An arginine projects from a helix of the target, a lone charge beside a patch of leucines and a phenylalanine. The target is a DUF5659 domain-containing protein from the Microgenomates group, and the binder is a nanobody. All structures here are computed models, and all binding outcomes are predictions drawn from them.

Target sequence: MKMQDEYFKTSDICLAAFLLTKGINFVGINKDSSKRATFLFTRNNECQSLVDDFSQMQASVEPLSFHNAMKRLKQLLYLNG

Starting nanobody: QVQLQESGGGLVQAGGSLRLSCAASGRTDSLFLAGWFRQAPGKEREFVAAVFLRLGNTYNADSVKGRFTISRDNAKNTVSLQMNSLKPEDTAVYYCAAIEFRPGSGGLLTYWGQGTQVTVSS

Folding the sequences together gives this model.
Amino acid sequence: MKMQDEYFKTSDICLAAFLLTKGINFVGINKDSSKRATFLFTRNNECQSLVDDFSQMQASVEPLSFHNAMKRLKQLLYLNG
Amino acid sequence: QVQLQESGGGLVQAGGSLRLSCAASGRTDSLFLAGWFRQAPGKEREFVAAVFLRLGNTYNADSVKGRFTISRDNAKNTVSLQMNSLKPEDTAVYYCAAIEFRPGSGGLLTYWGQGTQVTVSS
């Protein structure tokens, strides 16, 4: 199975933190020549629905959970520096 | 809960090789990152290598680049560390670690093995 068919990808850390806070399974981070990070999640209908809510500015989160998700994603970006 | 068990440690001559293995059991579906740390007597635990379990991309500490290779076998829920060109400075207890996000909270859950001794004699 091709990676793009199996995973949802985004470079938007805000969207990534939102998906984490909503319980979507995190797959990992892929960095391209150390310039841009892509966050990957399992692709399913729940994930797509949440992405749609986010893009229409209709998403909501518990604020401390979202802050923690953001903090942890930033920490993971620096595995190699 | 996830349990990790290391194996493959031992005594080896400088210049030799060892392969460490880490078997994961329990609820492993949400683990996304696994790796190896090591701790020599009197020193702090230091990062050695990591792999994103589904993606396969890897990261190594500078001190082991070119000598150690981390790999994973998702069918067996194992992560391995191939250690080549071993030096006495590599002597340490090696710990396997695996990480998942805590559901709904954005926090990380880190699981540790009990460690396996690697001793490199000159």
């Amino acid at each position: 199975m091709k990676m793009q068919d199996e995973y949802f990808k985004t470079s938007d850390i805000c969207l990534a933190a939102f998906l984490l806070t909503k319980g979507i399974n995190f797959v990992g981070i892929n960095k391209d020549s150390s310039k841009r990070a892509t966050f990957l999640f399992t692709r399913n209908n729940e994930c797509q629905s949440l992405v749609d809510d986010f893009s229409q500015m209709q998403a909501s989160v518990e604020p401390l959970s979202f802050h923690n998700a953001m903090k942890r994603l930033k920490q993971l970006l620096y595995l190699n520096g | 809960q996830v349990q990790l068990q290391e194996s493959g440690g031992g005594l080896v001559q400088a210049g030799g090789s060892l392969r460490l293995s880490c078997a994961a059991s329990g609820r492993t579906d949400s683990l996304f990152l696994a790796g190896w740390f090591r701790q020599a007597p009197g020193k702090e635990r230091e990062f050695v290598a990591a792999v994103f379990l589904r993606l396969g991309n890897t990261y190594n500490a500078d001190s082991v680049k070119g000598r150690f290779t981390i790999s994973r076998d998702n069918a067996k829920n194992t992560v391995s560390l191939q250690m080549n060109s071993l030096k006495p400075e590599d002597t340490a207890v090696y710990y396997c670690a695996a990480i998942e996000f805590r559901p709904g909270s954005g926090g990380l859950l880190t699981y540790w093995g009990q460690g396996t001794q690697v001793t490199v004699s000159s």

Numbering runs sequentially along each chain, not by an antibody scheme. At the start, the binder's CDR2 loop lies along the target strand from Val27 to Ile29, CDR1 meets Phe26, Leu76 and Leu79, and CDR3 reaches the patch around that arginine, Arg72. Each trial is compared with the reference, meaning the best design so far.

## Trial 1: F52Y/G107D

Binder Phe52 rests on target Gly28 and Ile29, while Gly107 in CDR3 makes no lasting contact. Predicted affinity after F52Y/G107D stands above that of the reference, and both replacements carry forward.

Tyr52 keeps Gly28, though it and binder Leu55 lose Ile29. Asp107 grazes target Asn68 and Arg72. A negative charge near the arginine may help, but neither replacement can be credited separately.

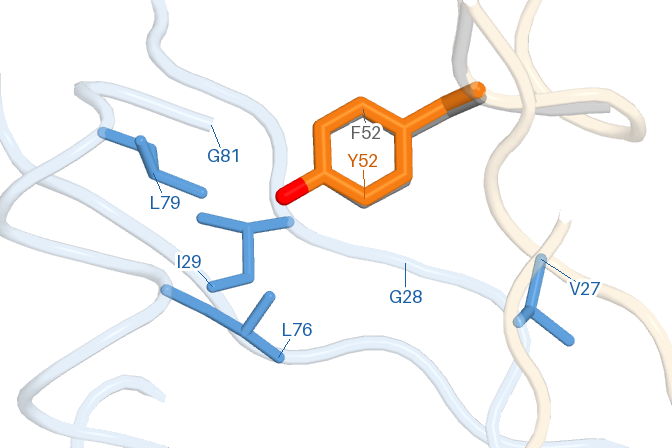
F52Y, with the old side chain gray, the new one orange, and target residues including Gly28, Ile29 and Leu79 blue. These views use one predicted model apiece and draw its polar contacts as dashes; the text goes by what most predictions agree on, which may be fewer bonds.

## Trial 2: N57L

Asn57 in CDR2 hydrogen-bonds to the backbone of target Ile29. N57L is worth a look, because it impairs predicted binding, and it is dropped.

Leu57 leans against target Asn30 instead. Leucine is close to asparagine in size, but its side chain cannot hydrogen-bond, which probably accounts for the loss.

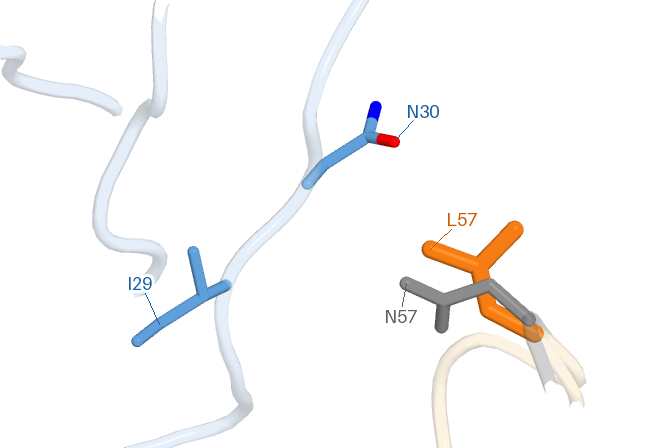
N57L beside target Ile29 and Asn30.

## Trial 3: G104R

Gly104 in CDR3 only brushes target Leu20, Thr21, Gly23 and Ser65. G104R likely leaves complex formation about unchanged, according to the prediction, so glycine stays.

Arg104 lies against target Lys22. Any benefit from that contact may be offset by bringing two positive charges together.

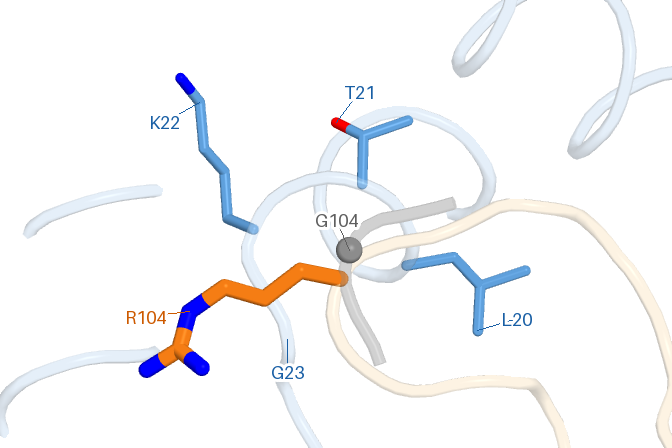
G104R with target Leu20, Thr21, Lys22 and Gly23.

## Trial 4: L55E/D107Q

Leu55 in CDR2 nestles against target Tyr7, Val27 and Gly28, and binder Asp107 skims target Asn68 and Arg72. Computed affinity after L55E/D107Q falls far below that of the reference, and both are discarded.

The variant cannot be placed reliably, so its contacts are unknown. Burying a charge among nonpolar neighbours is a plausible cost, as is removing the charge near Arg72.

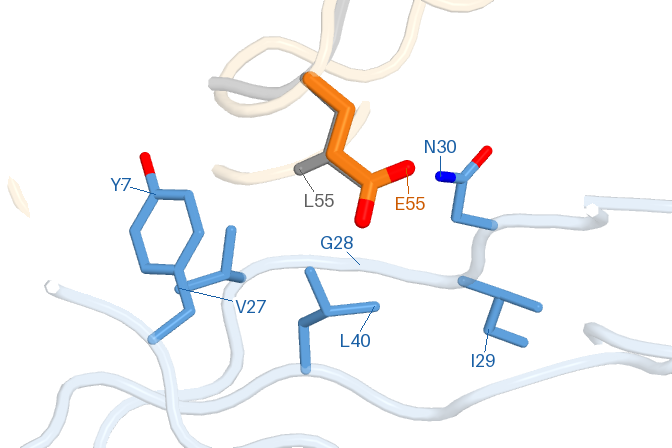
L55E laid onto the earlier design's pose, near target Tyr7, Val27, Gly28 and Leu40.

## Trial 5: F32V

Phe32 in CDR1 spans target Phe26 and Leu76. F32V deserves attention because it weakens modelled binding, so phenylalanine remains.

Val32 still meets Phe26 but loses Leu76, while binder Tyr52 picks up target Ile29. Valine is hydrophobic too, but seems too short to bridge the target's loop and helix.

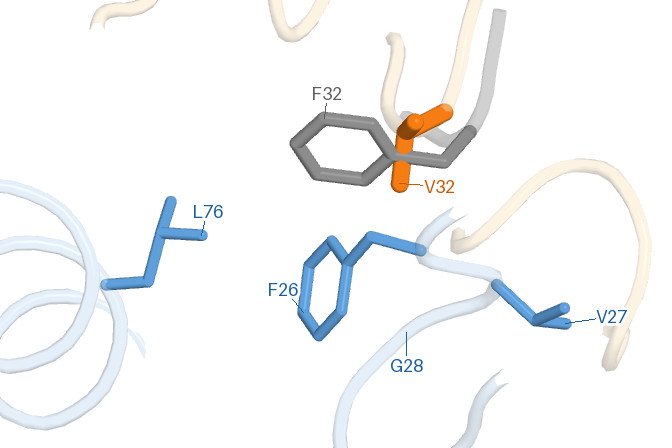
F32V with target Phe26, Val27, Gly28 and Leu76.

## Trial 6: R54M/G104I

Arg54 in CDR2 rests on target Val27, and binder Gly104 sits lightly against the target near Leu20 and Ser65. R54M/G104I is predicted to strongly disfavor complex formation and is not kept.

No trustworthy pose emerges to explain this. Methionine removes a charge, and branched isoleucine restricts a backbone that glycine leaves flexible. Either could be responsible.

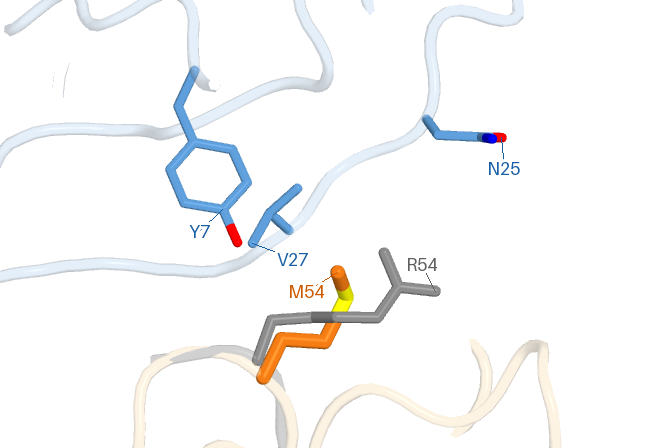
R54M near target Tyr7, Asn25 and Val27.

## Trial 7: Y52F/L55I

Binder Tyr52 and Leu55 both touch target Gly28, and Leu55 also covers Tyr7 and Val27. Expected affinity after Y52F/L55I stands below that of the reference, which is retained.

Phe52 contacts target Gly28, Ile29 and Leu79, and Ile55 trades Val27 for Leu40. Binder Asn57 shifts its hydrogen bond from the Ile29 backbone to target Asn30. Losing that backbone bond may matter, as in trial 2, though we cannot tell which replacement moves it.

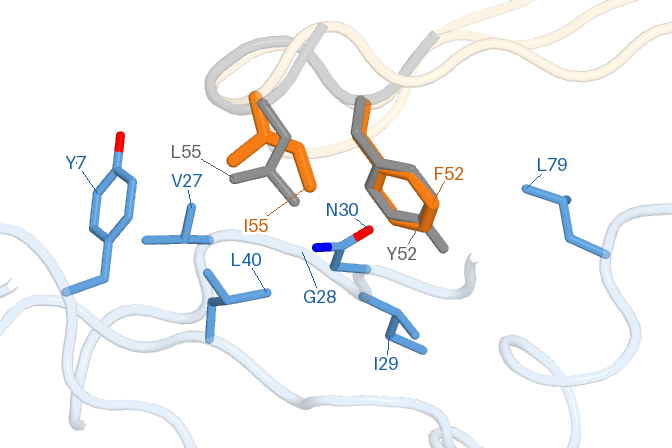
Y52F/L55I with target Tyr7, Val27 to Asn30, Leu40 and Leu79.

## Trial 8: L108F

Leu108 in CDR3 lies against target Arg72. L108F is worth a look, because it improves predicted binding, and it joins the reference.

Phe108 keeps Arg72 and also reaches target Leu76. An aromatic ring offers a broad face to arginine's flat charged group and aliphatic stem. That, with the added hydrophobic contact, probably explains the gain.

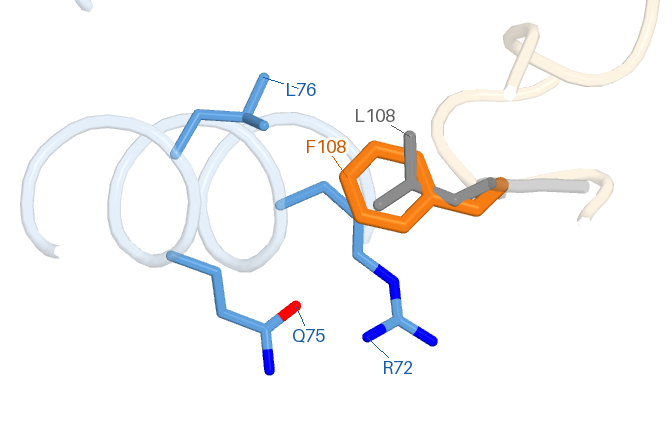
L108F against target Arg72, Gln75 and Leu76.

## Trial 9: I99V

Ile99 in CDR3 has no persistent contact with the target. I99V is expected to leave complex formation essentially unaffected, and it is not adopted.

Val99 also stays clear of the target. Elsewhere, binder Arg54 gains a salt bridge to target Glu6, and binder Gly104 a backbone hydrogen bond to target Ser65. New contacts in a model evidently need not change the outcome.

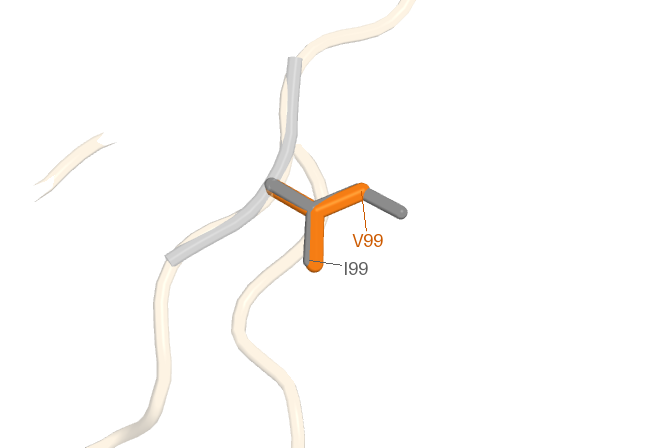
I99V, with no target residue close enough to be drawn.

## Trial 10: L31V/Y59R

Leu31 in CDR1 makes no regular target contact, whereas Tyr59 in CDR2 touches target Leu79 and Asn80 and hydrogen-bonds to the latter. Modelled affinity after L31V/Y59R stands above that of the reference, so both carry forward.

Arg59 keeps both neighbours and hydrogen-bonds to the Leu79 backbone. Binder Gly104 gains its bond to target Ser65, while binder Leu33 loosens from Leu79. Arginine suits the exposed carbonyls at a helix end and, with Val31 still out of contact, is the likelier contributor, although it is not tested alone.

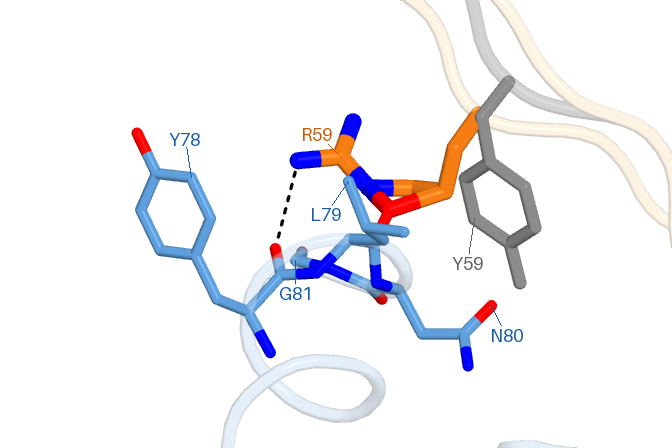
Y59R beside target Tyr78, Leu79, Asn80 and Gly81.

## Trial 11: F108D

Binder Phe108 covers target Arg72 and Leu76. F108D is instructive because it severely impairs predicted binding, and it is rejected.

Asp108 forms a salt bridge with Arg72 but gives up Leu76. Binder Asp107 loses the Arg72 salt bridge it has in the current reference and bonds to target Asn68. The backbone hydrogen bonds from binder Gly104 and Gly106 to target Ser65 and Ala69 also disappear. The second acid seems merely to displace the first, at the expense of the loop's fit.

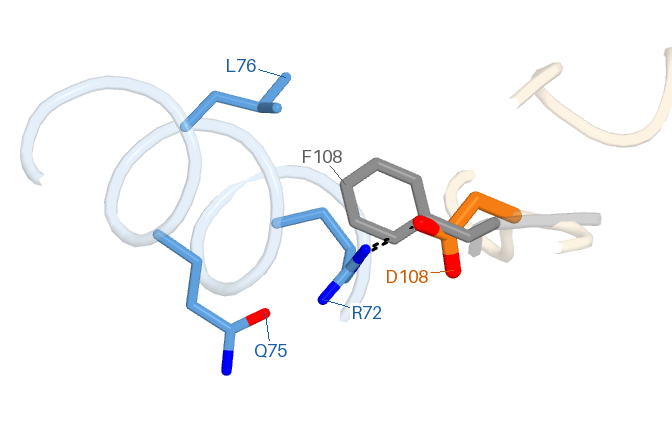
F108D with target Arg72, Gln75 and Leu76.

## Trial 12: R54K/F101L

Binder Arg54 now pairs with target Glu6 as well as touching Val27. Phe101 in CDR3 sits among target Leu20, Phe26, Arg72 and Leu76. In the prediction, R54K/F101L likely disfavors complex formation, and neither replacement is kept.

Lys54 lacks the salt bridge and only grazes target Tyr7 and Val27, while Leu101 retains just Leu20. The bond to target Ser65 passes from binder Gly104 to Ser105. Both smaller side chains lose contacts, so both may contribute.

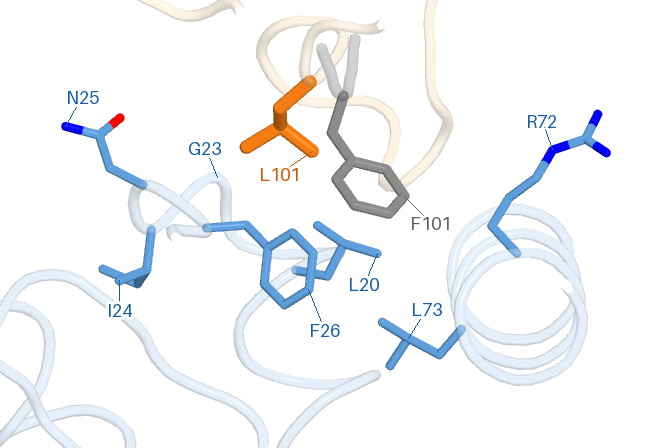
F101L among target residues including Leu20, Phe26, Arg72 and Leu73.

## Trial 13: F101L/F108V

Binder Phe101 and Phe108 share target Arg72 and Leu76, with Phe101 extending to Leu20 and Phe26. Predicted affinity after F101L/F108V lies far below that of the reference, so both rings stay.

Leu101 and Val108 still touch Arg72, but neither reaches Leu76. The backbone bonds to target Ser65 and Ala69 vanish, binder Phe47 leaves target Leu79, and binder Pro103 settles on target Gly23 to Asn25. Without the rings, CDR3 appears to sit differently.

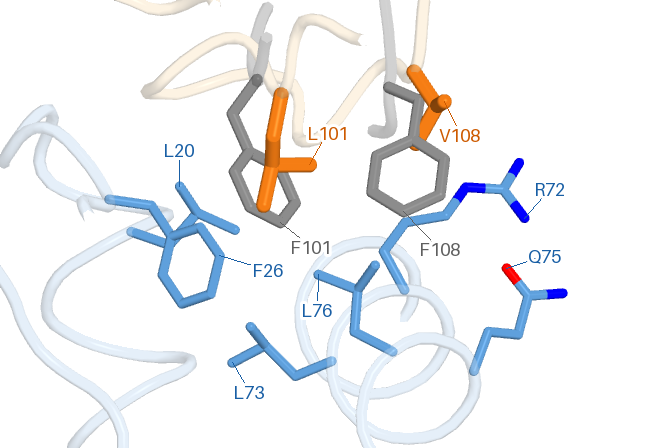
F101L/F108V with target residues including Leu20, Phe26, Arg72 and Leu76.

## Trial 14: L33I/Y52P

Leu33 in CDR1 lightly touches target Leu76 and Leu79. Binder Tyr52 rests on target Gly28 and by now also hydrogen-bonds to Asn80. L33I/Y52P merits a look because it greatly impairs computed binding, and it is set aside.

The model gives no dependable arrangement of the complex. Proline is the natural suspect, since it removes the ring and a backbone hydrogen-bond donor, but Ile33 may share the blame.

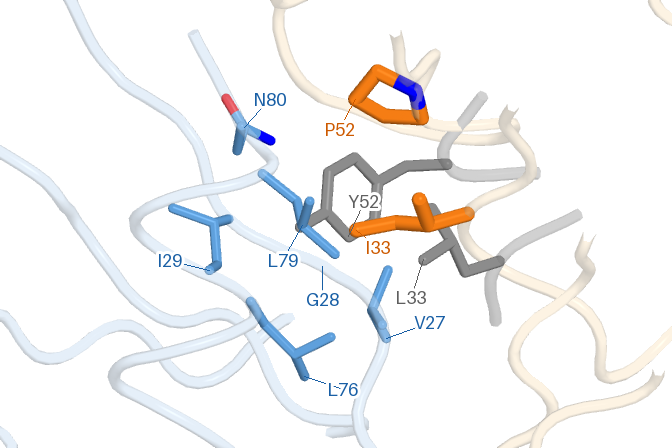
L33I/Y52P near target Val27 to Ile29, Leu76, Leu79 and Asn80.

## Trial 15: Y52W

Binder Tyr52 sits between target Gly28 and Asn80. Y52W is expected to heavily disfavor complex formation, so tyrosine remains.

Trp52 keeps those contacts, including a hydrogen bond to Asn80, and adds target Ile29 and Leu76, so local contacts do not explain the result. CDR3, however, loses its backbone bonds to target Ser65 and Ala69. Perhaps the larger ring shifts the whole binder.

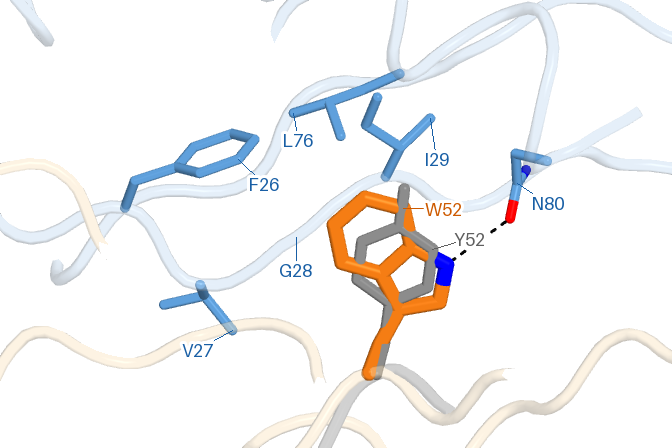
Y52W with target Phe26 to Ile29, Leu76 and Asn80.

## Trial 16: N57S/F108G

Binder Asn57 bonds to the target's Ile29 backbone, and binder Phe108 lies over target Arg72 and Leu76. Modelled affinity after N57S/F108G stands far below that of the reference, and both are dropped.

Ser57 scarcely reaches Ile29, and Gly108 only brushes Arg72. Binder Asp107 again exchanges its salt bridge for a bond to target Asn68, and the backbone bonds to target Ser65 and Ala69 are lost. Trials 2 and 11 suggest that both replacements carry a cost.

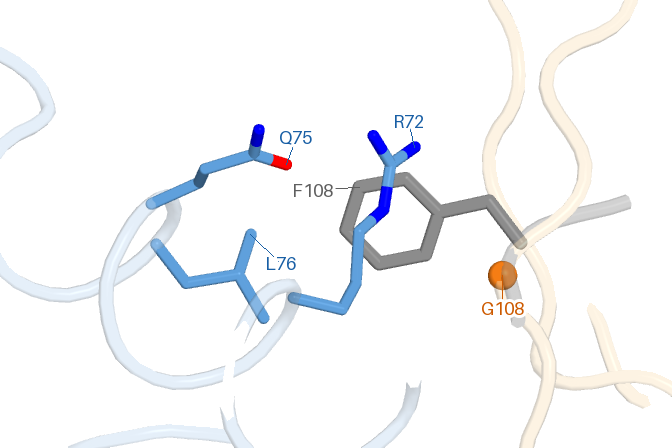
F108G beside target Arg72, Gln75 and Leu76.

## The resulting design and what the target wants

The best design comes from trial 10. It carries L31V/F52Y/Y59R/G107D/L108F and is predicted to bind far better than the start, with a confidently modelled interface.

Final nanobody: QVQLQESGGGLVQAGGSLRLSCAASGRTDSVFLAGWFRQAPGKEREFVAAVYLRLGNTRNADSVKGRFTISRDNAKNTVSLQMNSLKPEDTAVYYCAAIEFRPGSGDFLTYWGQGTQVTVSS

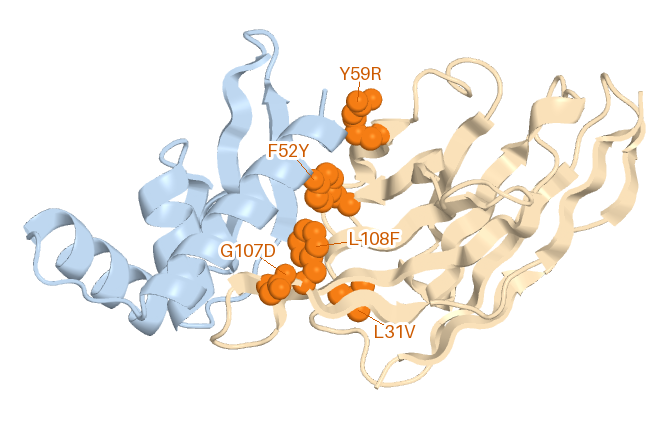
The whole final complex, with the target pale blue, the binder pale orange, and side chains that differ from the start as orange spheres.

The predictions favor aromatic cover over the target's Phe26, Arg72 and Leu76, supplied by phenylalanines at binder positions 32, 101 and 108. Single replacements support this at 32 and 108, while the evidence at 101 comes from paired ones. Alongside, the favored design pairs binder Asp107 with Arg72 and holds the backbone of Gly104 and Gly106 against the target helix.

In CDR2, they favor Asn57 for its hydrogen bond to the target's Ile29 backbone. With less direct evidence, they also favor Tyr52 toward target Asn80, Arg54 near target Glu6, Leu55 on the nonpolar face of the strand, and Arg59 at the helix end by target Leu79.

They argue against shrinking the phenylalanines, placing a second acid at 108, making 57 nonpolar, or enlarging 52 to tryptophan. Glutamate at 55, proline at 52 and the R54M/G104I pair also warrant caution. At this site, an added contact or salt bridge is not predicted to pay when CDR3 loses its hold on the helix.